The target is an RNA-binding protein from Eubacteriales, possibly a single domain of it: MCESNAYLKDGDNEVMLMESVDTIEPYENGLKLMDSFGKQMFIKAKIKNMTLLNHRIILEKLPLDNL

The starting antibody Fv, with heavy (HC) and light (LC) chains each numbered sequentially: VH: EVQLVESGGGLIQPGGSLRLSCSASEFTLSSYGMTWVRQAPGKGLEWVSIIFKRGSTEYADSVKGRFSISRDDSRNTLYLQMNSLRAEDTAVYYCARVAISVPGILDSVSFDIWGQGTMVTVSS VL: QSALTQPPSASGSPGQSVTISCTGTRSDYEDEKEISWYQQHPGKAPKLIISENSKRPSGVPARFSGSKSGNRASLTVSGLQTEDEADYYCSSGDVYIDDYVFGTGTKVTVL

This is the structural model for those sequences.
């Protein structure tokens, strides 16, 4: 019911990365996401914003030059 | 010509350690990401580790905590330190140069230059 | 998590075409991933033959072509020659998602 989905956004483009996100935690130089089924994903991104009433977590790519 | 040459493979007992080297010719290794890929006898390709241009590293789950990728810019050489070796680590180890494509929302990775490989055998 | 499935083998006679599939997990971001293809002759290192789904590196013959639609990529070898007998691997990975994978591999035999 109160499930939020994570998206990667770059300008006007976005793509869904994970449905039903359970946890997000800092991990190395990015984030570790886990859904309600225990599936995990590591991504070199930061949280841009969260609109929780709309069930959206928006991530933004870390600059390539920082890697 | 642009070239990668691996060395340092050999026979080692389980629990042992080994360091692989990958020397680059005719390109500056620190200007690119670099990767290690392995292939067990008769099996497919398995990604092992990557080091990006500015030094960020990633590891496959199967080697995380045991293997360490690094490079020495003054020697133009990539390394793979392999500790706590197991029989399942037996493989030919290739180094390869990372090419990154930037169009689109995801920046894709491919491996455009490969070395000839060096064989690591982990056996008692 | 990510897996790229290929048929274990494919075959054709000289001059014919062979198409190899590479199927990933169905998801929105999998559709955005780009596929590369590698050729490996016995006892040799892999060689990149297709990147960015369809781009041929310099020196790769035009008879090699690639495409991708959704989570399914294809490599076609047209005008098959005996030297095309090799193992072929698809691969995907990107800078931001920690997900570098090779396909299961396809042995191409020229009859």
């Amino acid at each position: 019911m109160c499930e939020s989905n994570a998206y990667l956004k770059d300008g006007d483009n976005e793509v869904m990365l994970m449905e039903s996100v359970d946890t997000i935690e800092p991990y190395e130089n990015g984030l570790k996401l886990m859904d309600s089924f225990g599936k995990q994903m590591f991504i070199k991104a930061k949280i841009k914003n969260m609109t929780l009433l709309n069930h959206r977590i928006i991530l933004e790519k870390l600059p390539l030059d920082n890697l | 010509e642009v070239q990668l040459v691996e060395s340092g493979g050999g026979l080692i007992q389980p629990g042992g350690s080994l360091r692989l080297s990958c020397s680059a010719s005719e390109f500056t290794l620190s200007s690119y990401g670099m990767t290690w890929v392995r292939q067990a006898p008769g099996k497919g390709l398995e990604w092992v580790s990557i080091i990006f241009k500015r030094g960020s590293t990633e590891y496959a789950d199967s080697v995380k905590g045991r293997f360490s990728i690094s490079r020495d810019d003054s020697r133009n050489t990539l390394y793979l330190q392999m500790n706590s070796l197991r029989a399942e680590d037996t493989a030919v180890y290739y180094c390869a140069r990372v090419a990154i494509s930037v169009p689109g929302i995801l920046d894709s990775v491919s491996f455009d230059i490969w070395g000839q490989g060096t064989m690591v055998t982990v056996s008692s | 998590q990510s897996a790229l499935t290929q048929p274990p083998s494919a075959s054709g006679s000289p001059g014919q075409s062979v198409t190899i599939s590479c199927t990933g997990t169905r998801s929105d971001y999998e559709d955005e991933k780009e596929i590369s293809w590698y050729q490996q002759h016995p006892g040799k290192a892999p060689k990149l033959i297709i990147s960015e789904n369809s781009k041929r590196p310099s020196g790769v013959p035009a008879r090699f072509s690639g495409s991708k639609s959704g989570n399914r990529a294809s490599l076609t070898v047209s005008g098959l020659q005996t030297e095309d007998e090799a193992d072929y691997y698809c691969s995907s990975g990107d800078v931001y998602i920690d997900d570098y994978v090779f396909g299961t591999g396809t042995k191409v035999t020229v009859l």

Nothing here rests on binding measurements; every structure and outcome is a prediction.

## Round 1: Both flanks

Problem: What does HC R54I+S56T with LC Y29R do? HC Arg54 touches target Asp65 and Leu67, HC Ser56 hydrogen-bonds to target Asn29, and LC Tyr29 rests against target Val15, Leu17 and Met41.

Solution: Predicted affinity falls sharply, and the starting design stays. No reliable complex emerges. Placing arginine on a hydrophobic patch may be costly, but the replacements cannot be separated.

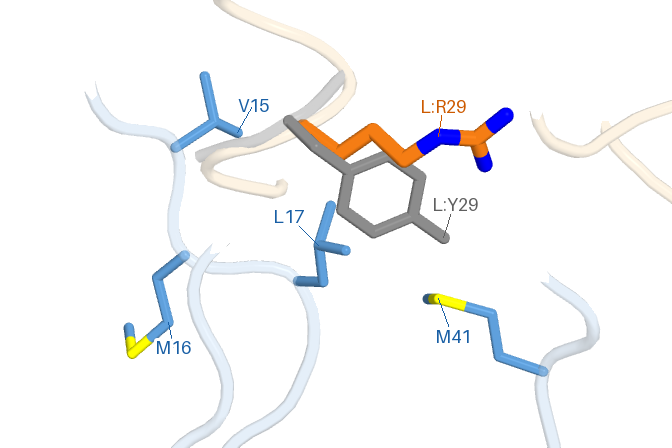
LC Y29R near target Val15, Leu17 and Met41, with the old side chain gray, the new one orange and the target blue. The close-ups each come from a single predicted structure, whose polar contacts are dashed; some don't hold up in repeat predictions, and the text doesn't count them.

## Round 2: Aspartate in CDR-L3

Problem: LC Tyr96 lies against target Lys44 and Lys61, with a backbone hydrogen bond to Lys44. How does Y96D fare?

Solution: It is predicted to be severely damaging and is dropped. The binding geometry becomes uncertain. Even beside lysines, a small acid probably cannot replace the ring's packing.

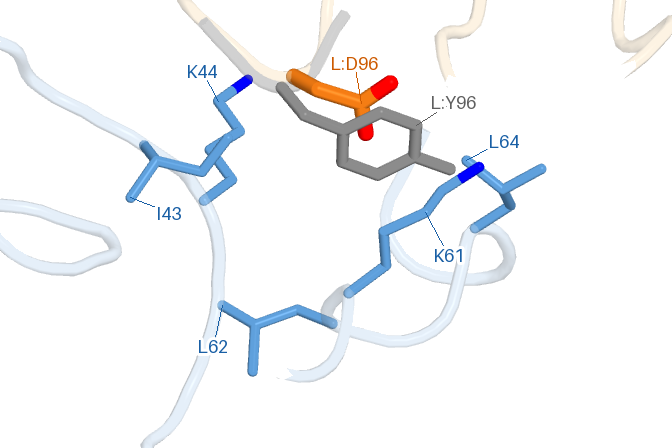
LC Y96D near target Lys44 and Lys61.

## Round 3: Conservative replacements

Problem: What follows from HC E58D+F111Y with LC D28N? HC Glu58 forms a salt bridge with target Lys44 near target Glu28, HC Phe111 has no lasting contact, and LC Asp28 touches target Met16.

Solution: Computed binding goes up, making this the best design so far. The salt bridge and Met16 contact persist, while HC Arg54 shifts from target Asp65 to Asn66. The contacts do not reveal which replacement helps.

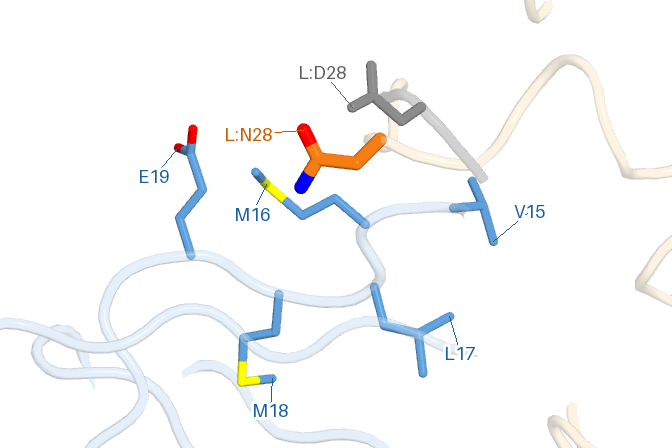
LC D28N near target Met16 and Glu19.

## Round 4: Threonine in CDR-L1

Problem: LC Asn28 touches target Met16. What does N28T change?

Solution: The replacement is predicted to be neutral, so Asn28 stays. Threonine hydrogen-bonds to the backbone of target Met16 and Leu17 and reaches Glu19. These bonds may merely replace bonds to water.

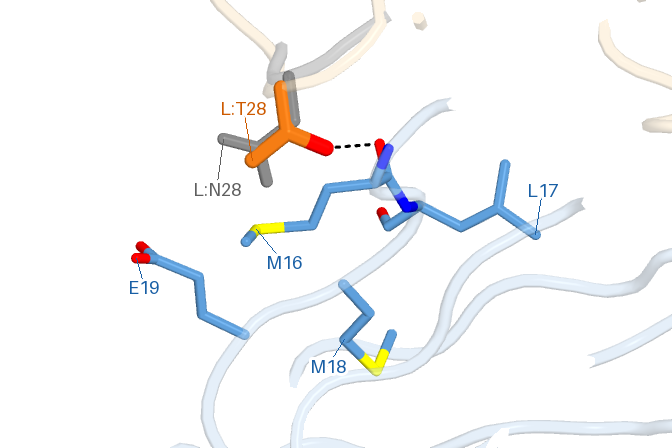
LC N28T near target Met16, Leu17 and Glu19.

## Round 5: Glutamate in CDR-L3

Problem: LC Tyr96 still contacts target Lys61 and the Lys44 backbone. What about Y96E?

Solution: This variant is predicted to bind more weakly and is set aside. Glutamate keeps the backbone bond and forms a salt bridge with target Lys61, but LC Val95 loses target Leu64. The ring's bulk seems worth more than an ion pair.

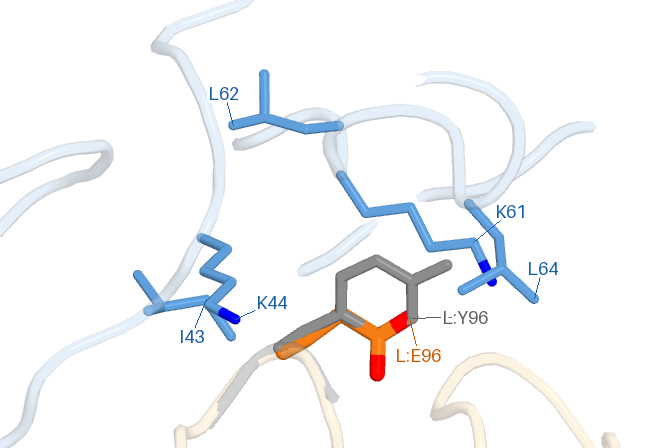
LC Y96E near target Lys44, Lys61 and Leu64.

## Round 6: A leucine isomer

Problem: HC Leu106, in CDR-H3, only grazes target Leu8. What does L106I do?

Solution: Predicted affinity falls, so leucine remains. Isoleucine makes no lasting contact, and LC Ile97 loses target Met41. Branching next to the backbone may disturb the loop.

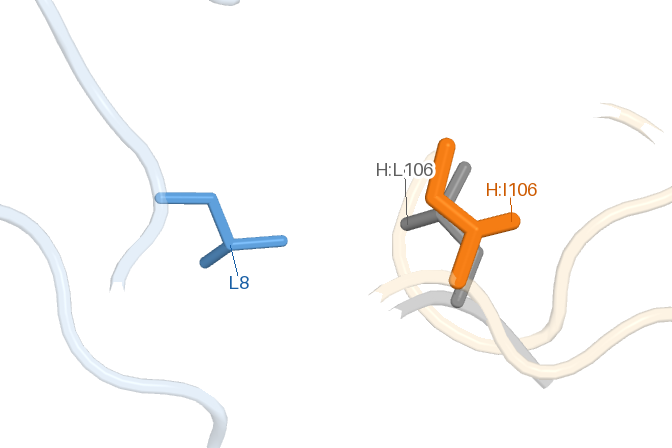
HC L106I near target Leu8.

## Round 7: CDR-H3 and CDR-L1

Problem: How does HC I105P with LC N28S+K33E fare? HC Ile105 spans target Leu8 to Asp10 and Asn13 to Val15, and hydrogen-bonds to Lys61 through backbone. LC Asn28 touches target Met16, while LC Lys33 has no regular partner.

Solution: Computed binding drops steeply, and the set is discarded. Proline keeps the hydrogen bond but covers only target Asn13 and Val15. LC Ser28 merely brushes the target, and LC Glu33 stays clear. Lost isoleucine packing is a plausible cause, though it is not tested alone.

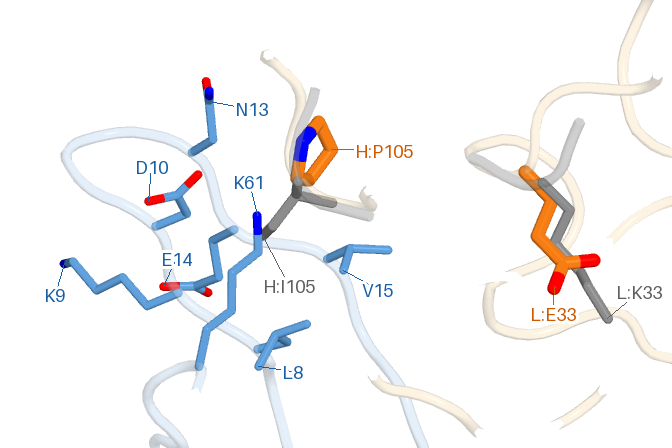
HC I105P and LC K33E, with target Leu8, Asn13, Val15 and Lys61.

## Round 8: Acid length

Problem: HC Asp58 pairs with target Lys44, close to target Glu28. What happens with the reversal D58E?

Solution: Predicted affinity holds steady, and Asp58 stays. Glutamate makes the same salt bridge, so either length appears to serve. Round 3's gain therefore probably comes from HC F111Y, LC D28N or both.

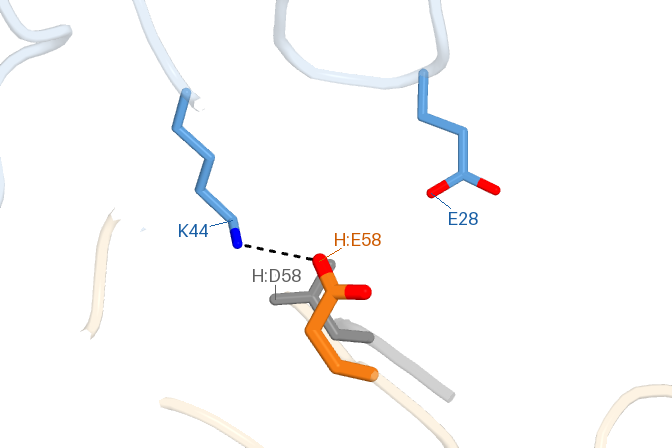
HC D58E near target Glu28 and Lys44.

## Round 9: Tryptophan in CDR-L1

Problem: LC Asn28 sits against target Met16. How does the much larger N28W compare?

Solution: It is predicted to be tolerated without benefit and is not kept. Tryptophan stretches from target Met16 to Glu19, while HC Arg54 loses target Leu67 and HC Ile100 loses target Leu64. The gains and losses may cancel.

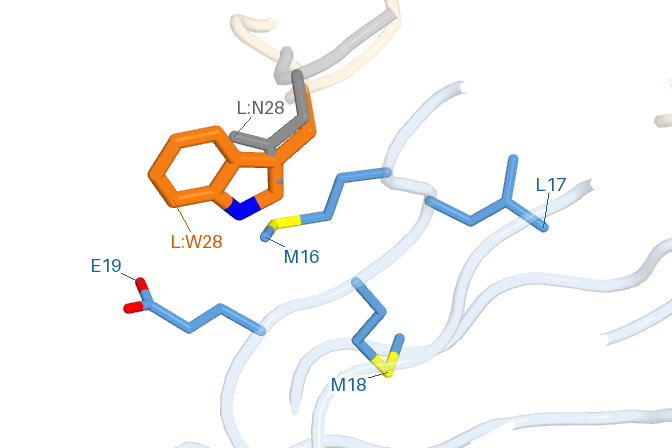
LC N28W along target Met16 to Glu19.

## Round 10: Across three loops

Problem: What does HC L106I with LC E32G+V95L do? HC Leu106 skims target Leu8, and LC Glu32 touches target Val15. LC Val95 meets target Leu64 and makes a backbone hydrogen bond to Lys44.

Solution: The set is predicted to be strongly deleterious and is dropped. HC Ile106 and LC Gly32 hold no contacts, and LC Leu95 trades both partners for target Leu67. L106I is unfavorable alone, and the other losses probably add to it.

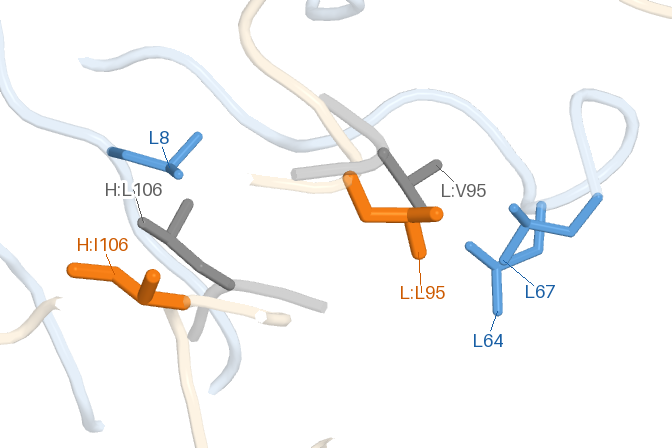
LC V95L and HC L106I, with target Leu8, Leu64 and Leu67.

## Round 11: A charge reversal

Problem: LC Asp98, in CDR-L3, leans on target Phe42. What is the effect of D98K?

Solution: The variant is predicted to bind more tightly and becomes the best design so far. Lysine keeps the contact and restores the starting design's backbone bond to Phe42. No new salt bridge appears, so removing an acid beside this aromatic residue may be what helps.

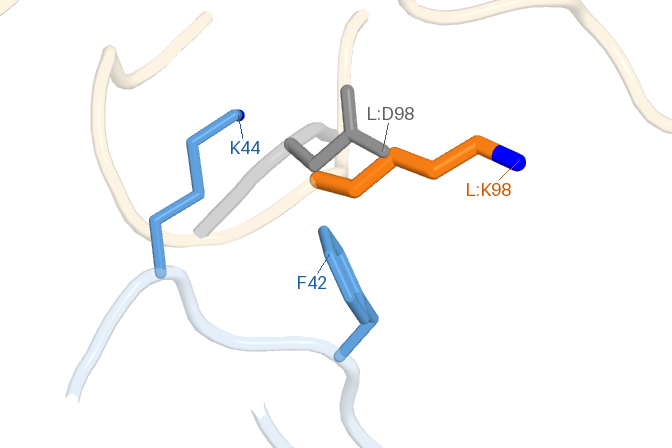
LC D98K near target Phe42 and Lys44.

## Round 12: Glycine and alanine

Problem: How does HC D58G+G104A with LC E32G fare? HC Asp58 pairs with target Lys44, HC Gly104 grazes target Lys61, and LC Glu32 meets target Val15.

Solution: Predicted affinity plunges, and none is kept. No trustworthy arrangement is found. Removing the salt bridge, removing the Val15 contact or restricting CDR-H3 could each contribute.

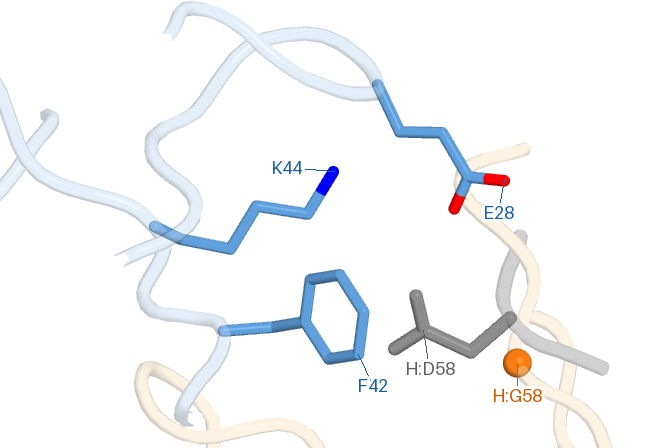
HC D58G near target Glu28, Phe42 and Lys44.

## Round 13: Leucine in CDR-H2

Problem: HC Ser56 hydrogen-bonds to target Asn29 and touches Leu67. What does S56L do?

Solution: It is predicted to be advantageous and joins the best design so far. Leucine gives up the hydrogen bond but nestles against target Asn29, Lys44 and Leu67. HC Phe52 also gains target Lys44, and LC Tyr96 gains target Leu67, suggesting a better-filled hydrophobic cluster.

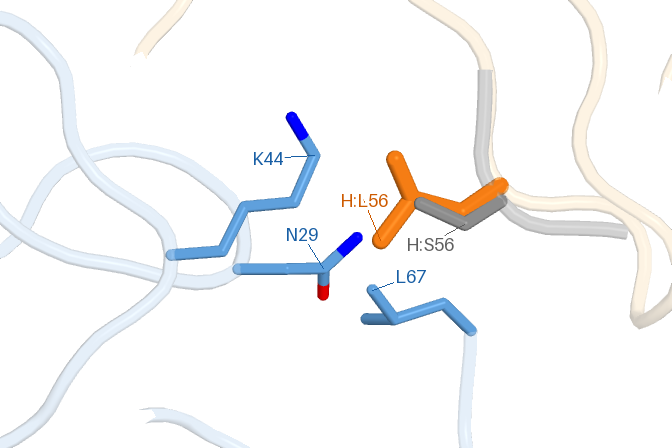
HC S56L near target Asn29, Lys44 and Leu67.

## Round 14: Moving an aromatic

Problem: What follows from HC F52R+I100S with LC E32F? HC Phe52 contacts target Lys44 and Leu67, HC Ile100 brushes target Leu64, and LC Glu32 touches target Val15.

Solution: Computed binding goes far down, and the set is discarded. HC Arg52 leaves target Leu67 for Asp65 and sits near the positive Lys44. HC Ser100 makes no contact, while LC Phe32 keeps target Val15. Repulsion and a disrupted cluster are plausible causes, though neither is isolated.

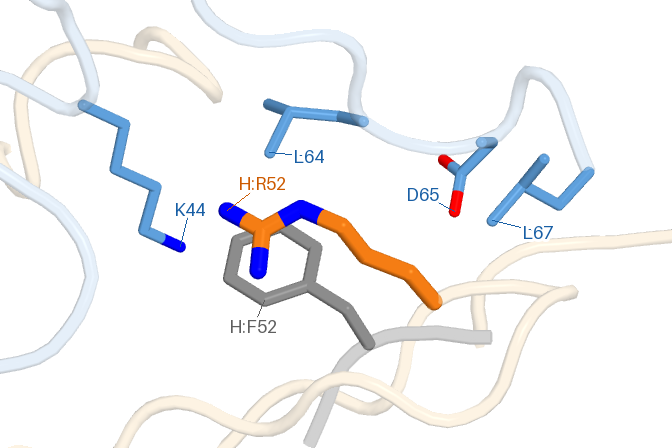
HC F52R near target Lys44, Asp65 and Leu67.

## Round 15: Leucine in CDR-H3

Problem: HC Asp107 now only skims target Lys61 and Leu64. How does D107L compare?

Solution: Predicted affinity is essentially unchanged, so aspartate stays. Leucine reaches target Leu67, but HC Arg54 loses its backbone bond there and other CDR-H2 contacts slip. Packing seems to be redistributed with no net gain.

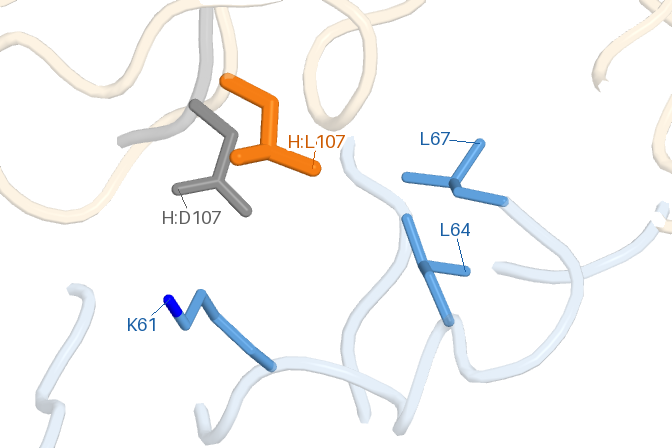
HC D107L near target Lys61, Leu64 and Leu67.

## Round 16: Methionine in CDR-L1

Problem: LC Tyr29 rests on target Leu17 and Met41. What happens with Y29M?

Solution: It is predicted to bind far more weakly, so tyrosine remains. Methionine touches the same residues, and HC Asp107 even gains a salt bridge with target Lys61. The contacts do not explain the loss; the rigid ring may fit better or brace the loop.

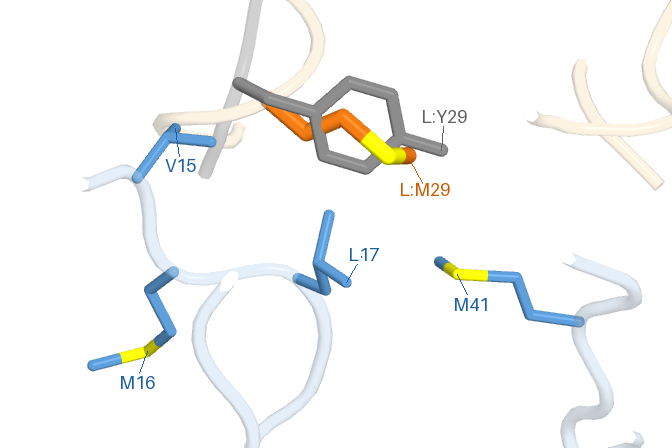
LC Y29M near target Leu17 and Met41.

## Round 17: Glycine in CDR-L3

Problem: LC Lys98 touches target Phe42 and bonds to its backbone. What does K98G do?

Solution: The effect is predicted to be neutral, and lysine stays. Glycine loses Phe42 and HC Asp58 loses its salt bridge, while LC Tyr96 and Ile97 gain target Ile43 and Met41, respectively. This suggests that round 11 owes more to losing aspartate than to gaining lysine.

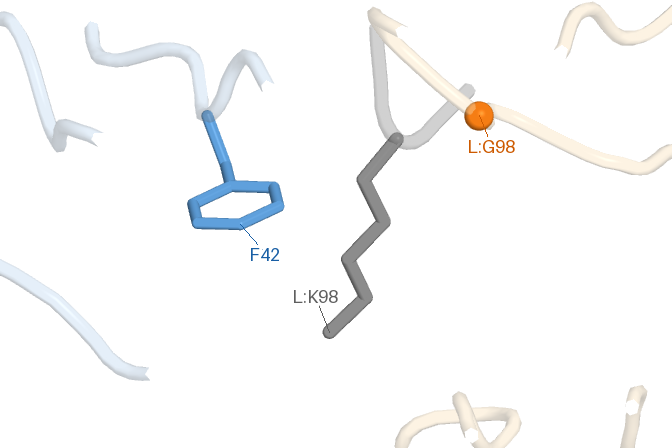
LC K98G near target Phe42.

## Round 18: Along CDR-H2

Problem: How does HC R54S+L56S+T57R fare? HC Arg54 contacts target Asn66 and Leu67, HC Leu56 meets target Asn29, Lys44 and Leu67, and HC Thr57 has no regular partner.

Solution: Computed binding goes down, and the set is dropped. HC Ser56 regains its bond to target Asn29, but both serines lose target Leu67, and HC Arg57 finds no partner. Undoing S56L probably explains at least part of the loss.

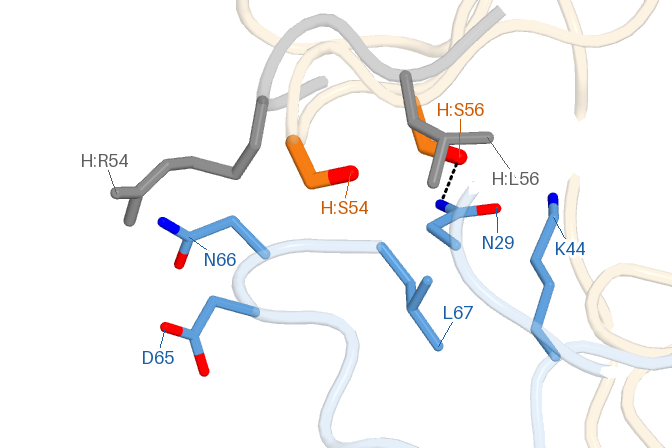
HC L56S and R54S near target Asn29, Lys44, Asn66 and Leu67.

## The resulting design

The best design overall carries HC S56L+E58D+F111Y and LC D28N+D98K. It is predicted to bind far more tightly than the start, with a confidently modelled interface.

Its sequence: VH: EVQLVESGGGLIQPGGSLRLSCSASEFTLSSYGMTWVRQAPGKGLEWVSIIFKRGLTDYADSVKGRFSISRDDSRNTLYLQMNSLRAEDTAVYYCARVAISVPGILDSVSYDIWGQGTMVTVSS VL: QSALTQPPSASGSPGQSVTISCTGTRSNYEDEKEISWYQQHPGKAPKLIISENSKRPSGVPARFSGSKSGNRASLTVSGLQTEDEADYYCSSGDVYIKDYVFGTGTKVTVL

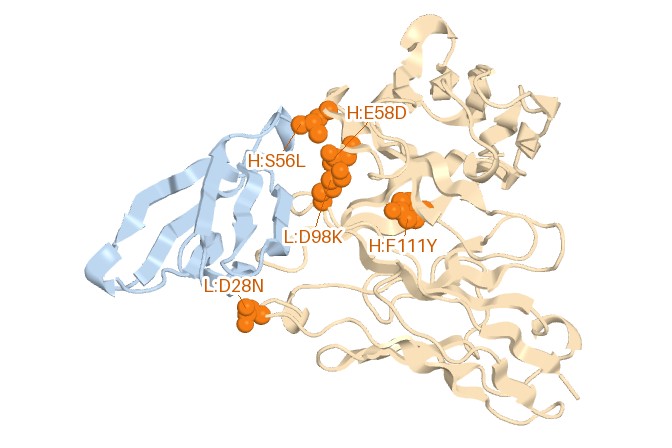
The final complex, with the target pale blue, the binder pale orange and the replaced side chains as orange spheres.

## What this target wants

The predictions favor hydrophobic packing around target Lys44 and Leu67, supplied by HC Phe52 and Leu56, with HC Arg54 bonding to the Leu67 backbone. They favor tyrosine at LC 29, against target Leu17 and Met41, and at LC 96, beside target Lys61 and Leu67. HC Ile105 covers the target's strands from Leu8 to Val15, and its neighbor HC 106 does better as leucine than isoleucine. LC Val95 and Tyr96 anchor CDR-L3 to target Lys44 through backbone hydrogen bonds.

Other positions are more forgiving. HC 58 accepts either acid opposite target Lys44, LC 28 takes asparagine, threonine or tryptophan, and LC 98 takes lysine or glycine.

The predictions argue against acids at LC 96 and aspartate at LC 98, and against methionine at LC 29. Arginine at HC 52 or LC 29, proline at HC 105 and glycine at LC 32 are also suspect, though they appear only in combinations. Extra contacts alone do not reliably raise predicted affinity.